Scientist: How does a small helical protein grip a site that mixes positively charged arginines with exposed nonpolar side chains? That is the problem posed by our target, a DUF4157 domain-containing protein from Pseudomonadota.

The target sequence is: MKPGQRRGLTPGEITLGRSVFGDEMVWRKIRIHQASALGFGAMVPLGRTIIFSKWRAAHDFAAAPIWDQGWFVHELTHVWQAARGVVLAGAKLGALGKAAYAYEPNRPKLSAYNIERQAEIVRHLFLARADAPEQGAPSKDWLEKTWASR

The starting minibinder, 65 residues long, is: DEERRREIAELRRQLEDLVTTNEELVEEFKRNGPASEDDRREDRRTIAALELQIRLARRALRRLP

Here is the predicted structure of the unmutated complex.
Amino acid sequence: MKPGQRRGLTPGEITLGRSVFGDEMVWRKIRIHQASALGFGAMVPLGRTIIFSKWRAAHDFAAAPIWDQGWFVHELTHVWQAARGVVLAGAKLGALGKAAYAYEPNRPKLSAYNIERQAEIVRHLFLARADAPEQGAPSKDWLEKTWASR
Amino acid sequence: DEERRREIAELRRQLEDLVTTNEELVEEFKRNGPASEDDRREDRRTIAALELQIRLARRALRRLP
């Protein structure tokens, strides 16, 4: 993918996303945009457009290493949050700086976590389900229970 | 104290970076244009969201000590 280009999701990427989110999103409307302006990483500014830096974009995340698939799931979680009415622009701004509202209870309730922690929980769940759990992440049972609480 | 000043400086840096990055993203979306009418509507909404974040970040910068 070239900087400034955009695309829909590949069939493999849709299958991957459905494995976590089912039909909770309109998969055909999601777009990936590779940006030259974004130094590193990715973001979802509003809804169904995922912006990736040129250093993180893949032609097909379903064909990428499992860890890149995990980060794709992280960004898809932001699309999911927007679909459920979260105003990402404001919530993301509130997470800047001290991250004073970062919160680490052992409570298996997804809504107890800020939007970035929720996206990490879902990424960890995806990896655990794929038998590639991230070292230091909560157990698969905890992750499943927390996701079910949505 | 010194920790509080450091935290404020880091927040200022993050807000300034957000403004700069979002301004560049807005120009990139305008320059590249949409491939379809559906993409045009999504691009307009994306630009509006990026510009809203710029406005909120600038407001927050004005409120810092």

Colleague: It meets the site with two helices. All structures and binding changes here are computed predictions, not laboratory measurements. Each step is made on the running best and compared with it.

Scientist: What does D39E do, in the binder's second helix?

Colleague: Predicted binding stays about the same. D39 forms a salt bridge with target R31, whereas the longer glutamate only grazes target R6. Keeping a negative charge near these arginines may be enough. The starting design remains the running best.

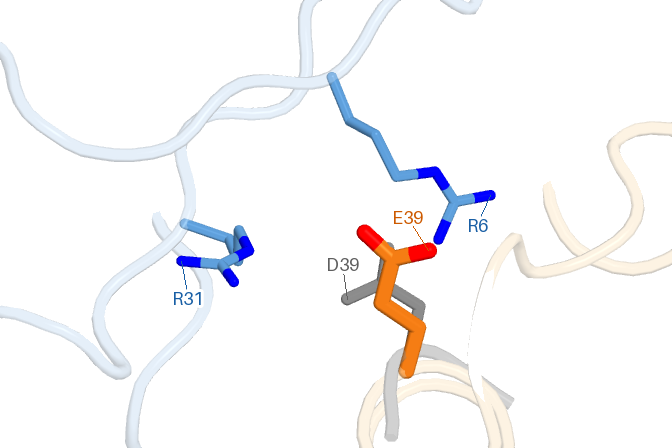
Binder D39E beside target R6 and R31, with the old side chain gray, the new one orange and target residues blue. Here and below, any dashes link polar atoms that lie close in one sampled model; the description keeps to bonds found in a majority of the models.

Scientist: And T21I, in the first helix?

Colleague: The modelled interface improves greatly. Threonine only brushes target A37 and L38, while isoleucine rests against target F40. Binder L25 also shifts from target A37 to F40, and binder E28 rearranges its hydrogen bonds. A nonpolar side chain probably covers that aromatic ring better than one bearing a hydroxyl. I21 is carried forward.

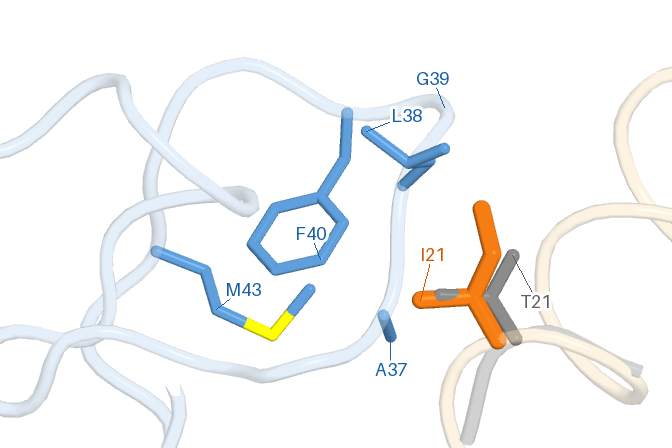
Binder T21I with target A37, L38, G39, F40 and M43.

Scientist: What about E42L, in the second helix?

Colleague: It makes little difference to the prediction. Leucine gives up glutamate's salt bridge and hydrogen bond to target R48, but lies against target R31 and R48. Contact with the arginines' carbon stems may offset the loss. E42 stays.

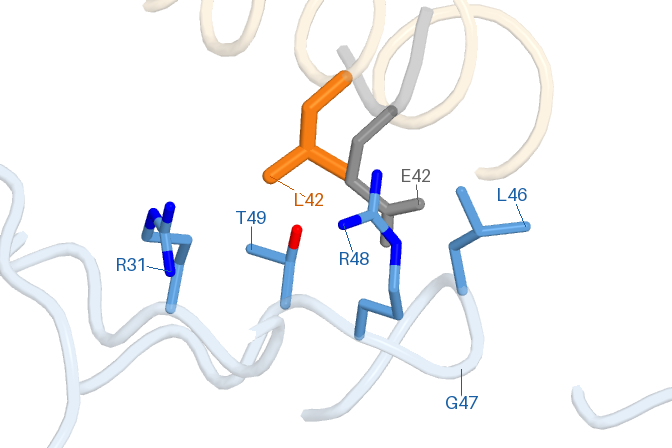
Binder E42L with target R31, R48 and T49.

Scientist: How do A49V and L56M fare together, farther along that helix?

Colleague: This design is predicted to bind more tightly and becomes the running best. Valine meets target P45 and L46, as alanine does, perhaps filling the space more fully. Methionine retains leucine's contact with target L93 but not A89. This step alone cannot divide the credit.

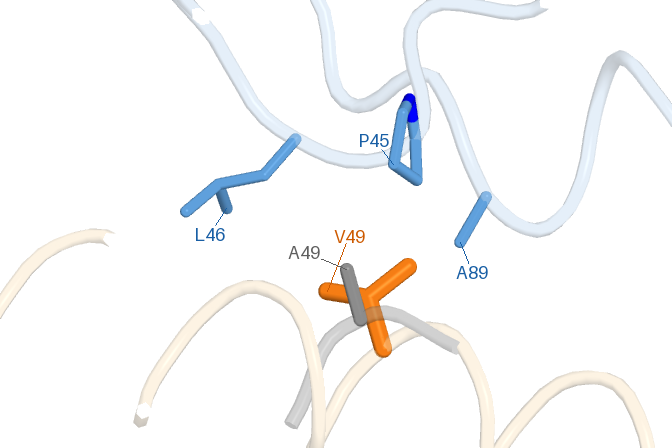
Binder A49V with target P45, L46 and A89.

Scientist: What happens with I21V?

Colleague: The modelled interface is essentially unchanged. Valine is a carbon shorter but still reaches target F40, suggesting that either branched nonpolar side chain serves. The running best keeps I21.

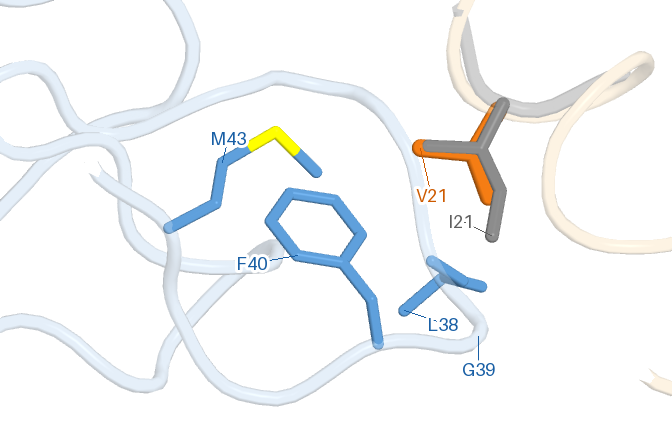
Binder I21V with target L38, G39, F40 and M43.

Scientist: And D39W?

Colleague: It is predicted to bind much more weakly. In the running best, D39 pairs with target R31 and R48. Tryptophan lies against target R6 and R31 instead, and neighbouring binder D38 loses its hold on target R48. A bulky neutral ring seems a poor replacement for charge here, so D39 stays.

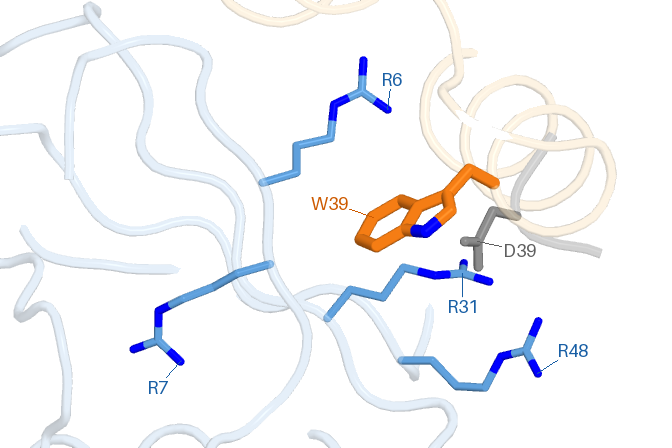
Binder D39W with target R6, R7, R31 and R48.

Scientist: What does D43I do, one helical turn along?

Colleague: The modelled interface deteriorates. Aspartate's salt bridge with target R6 gives way to simple packing, and binder D39 switches from target R48 to R6. That arginine apparently favors an acidic partner. D43 is retained.

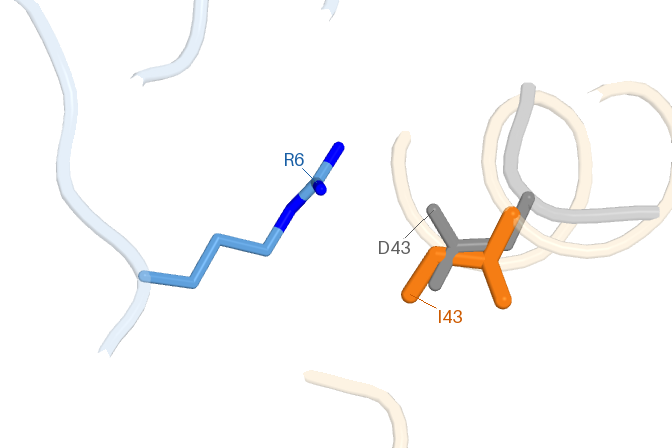
Binder D43I with target R6.

Scientist: How about F29Q, near the end of the first helix?

Colleague: Predicted binding is far weaker. Phenylalanine nestles against target R6, H33 and I51, while glutamine offers only a hydrogen bond to H33. Binder I21 also loses contact with target F40. The ring probably supplies a broad surface that a flexible polar chain cannot replace, and F29 stays.

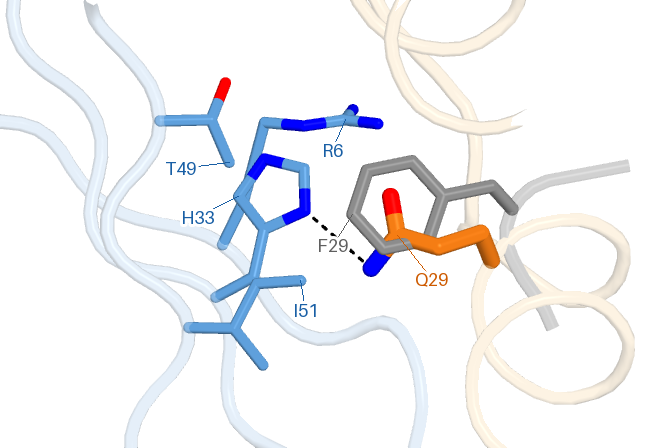
Binder F29Q with target R6, H33, T49 and I51.

Scientist: What follows from E51R, a charge reversal in the second helix?

Colleague: The prediction hardly moves. Neither side chain makes lasting contact with the target, which may explain the tolerance, although binder Q53 slips off target A89. The substitution is not kept.

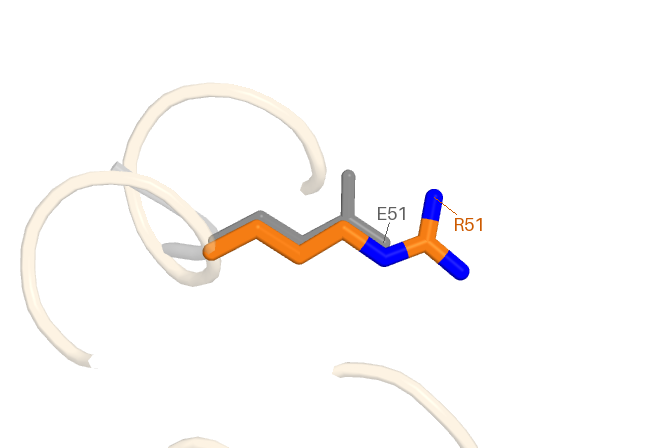
Binder E51R, with no target residue near enough to draw.

Scientist: And L52R, next door?

Colleague: The modelled interface holds about level. Leucine only skims target A89, and arginine finds no consistent partner. Binder R45 loses contact with target L46, at no evident cost. L52 remains.

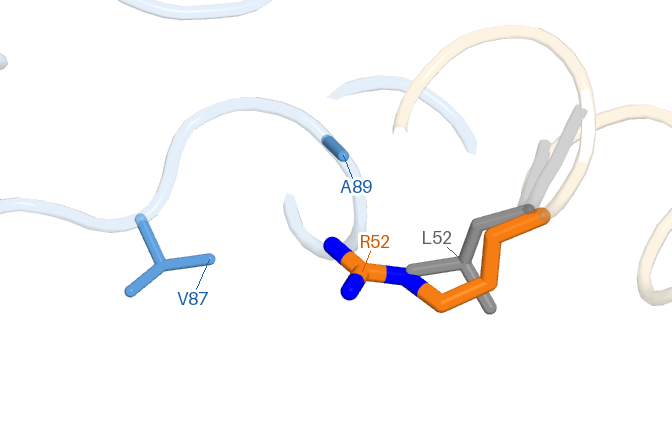
Binder L52R with target V87 and A89.

Scientist: What about L52A together with A57L, in the same helix?

Colleague: The modelled interface deteriorates sharply, and neither is kept. The original residues lightly touch target A89 and L93, respectively, and their replacements make no stable contact. In the binder's first helix, L11 and L15 lose target L96, and L25 loses target M43. The helices may sit differently, but this step cannot say which substitution is responsible.

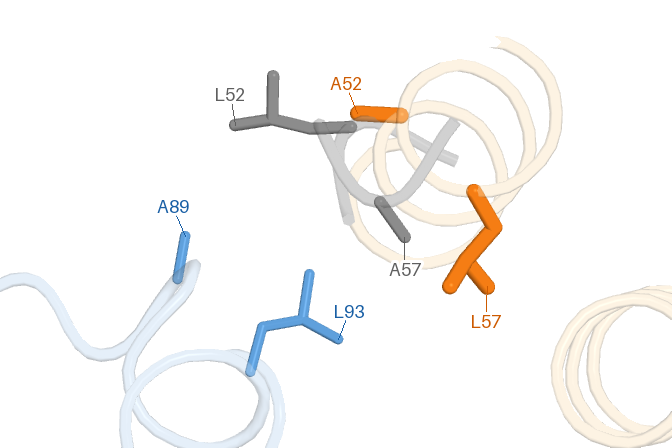
Binder L52A and A57L with target A89 and L93.

Scientist: What does D39N do?

Colleague: It is predicted to bind far more weakly. Asparagine is about the size of aspartate but neutral, and the salt bridges to target R31 and R48 dwindle to a glancing contact with R31. Since glutamate is tolerated in the starting design and tryptophan fares badly, negative charge looks like the requirement. D39 stays.

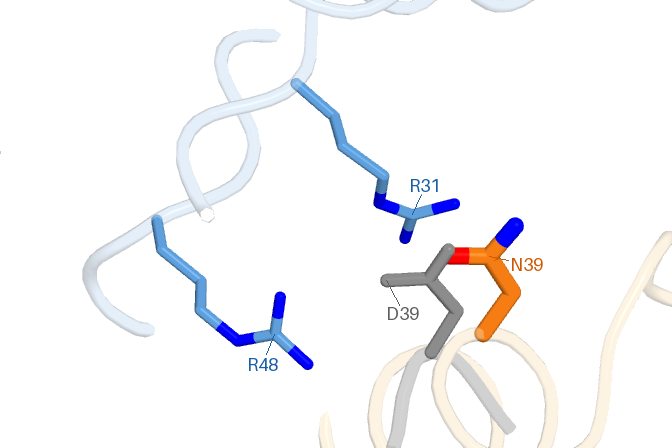
Binder D39N with target R31 and R48.

Scientist: And E28G with L52N, one in each helix?

Colleague: Predicted binding falls steeply, so the running best stands. Binder E28 hydrogen-bonds to target H33 and the backbone of S36, and rests on target A35. Glycine loses all of this and may also loosen the helix. Asparagine gives up only leucine's faint contact with target A89. E28G is the likelier cause, though it is not isolated.

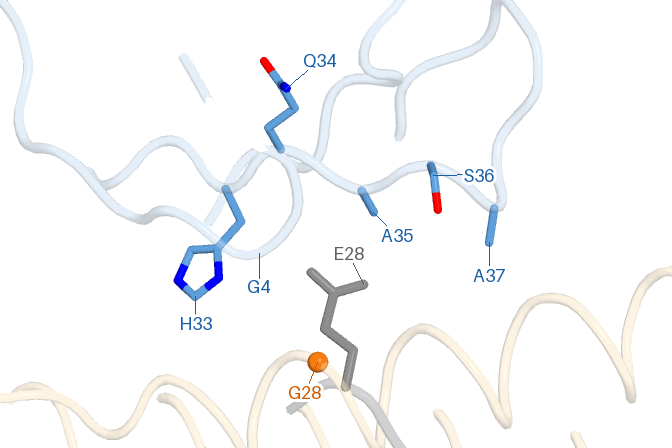
Binder E28G with target H33, A35 and S36.

Scientist: What about L52A alone?

Colleague: There is no appreciable change in predicted binding, and L52 stays. Losing the light touch on target A89 seems cheap, even with binder L25 and Q53 leaving target I51 and A89. The earlier loss with L52A and A57L therefore points to the larger residue at binder position 57, or to the combination.

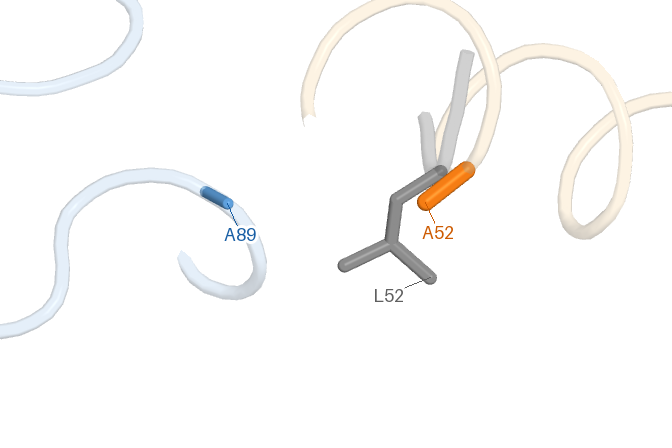
Binder L52A with target A89.

Scientist: How does L18F fare, in the first helix?

Colleague: The modelled interface improves. Leucine scarcely reaches target L93 and L96, whereas phenylalanine settles against target K92 and L93. Binder Q53 and M56 gain contacts with target G90, though Q53 leaves target A89 and binder T46 leaves target P45. The larger ring plausibly closes a gap against the target's helix. F18 joins the running best.

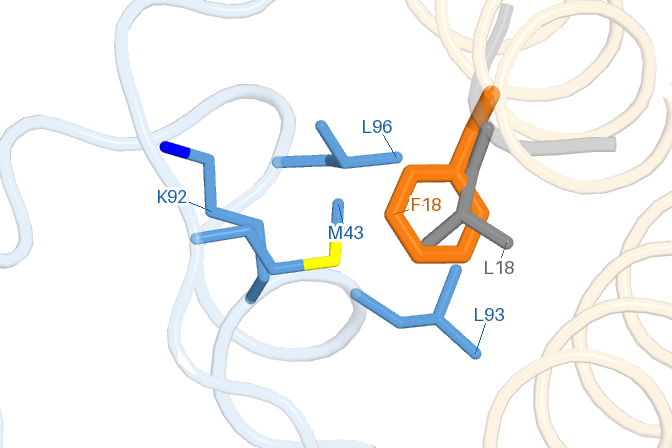
Binder L18F with target M43, K92, L93 and L96.

Scientist: And M56L, restoring the starting residue?

Colleague: It is predicted to bind about as tightly, so M56 stays. Leucine keeps the contact with target L93 and loses that with G90. This hints that A49V drives the earlier paired gain, although F18 has since changed the surroundings.

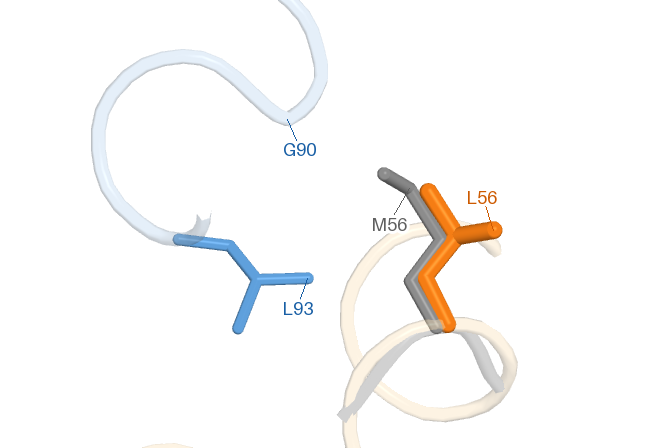
Binder M56L with target G90 and L93.

Scientist: Which design is best overall?

Colleague: The one carrying L18F, T21I, A49V and L56M. It is predicted to bind much more tightly than the start, and its interface is modelled with confidence.

Its sequence is: DEERRREIAELRRQLEDFVTINEELVEEFKRNGPASEDDRREDRRTIAVLELQIRMARRALRRLP

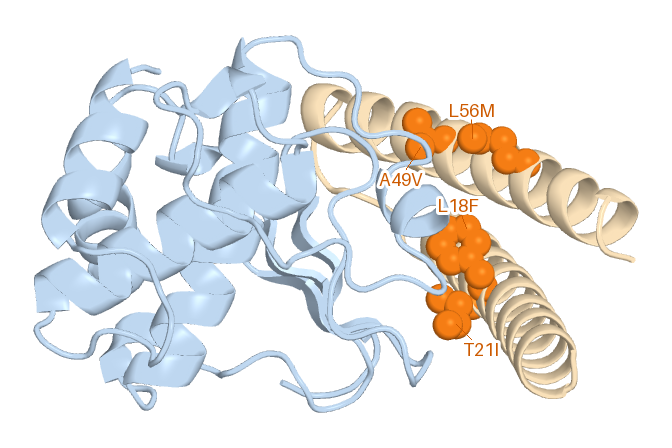
The whole final complex, with the target pale blue, the binder pale orange and side chains that differ from the start as orange spheres.

Scientist: So what does this target want from a binder?

Colleague: The predictions favor nonpolar side chains that reach its exposed hydrophobic surfaces: isoleucine or valine at binder position 21 against target F40, phenylalanine at 18 against target K92 and L93, and phenylalanine at 29 against target R6, H33 and I51. Valine at binder position 49 probably helps over target P45 and L46, and either methionine or leucine suits 56.

They also favor acids facing the arginines, at binder position 39 near target R31 and R48 and at 43 near target R6. Binder E28 is probably worth keeping for its hydrogen bonds, while positions 42, 51 and 52 tolerate the single substitutions tried. The predictions argue against removing the charge at binder position 39 or 43, trading the ring at 29 for a polar chain and, less certainly, placing glycine at 28 or extra bulk at 57.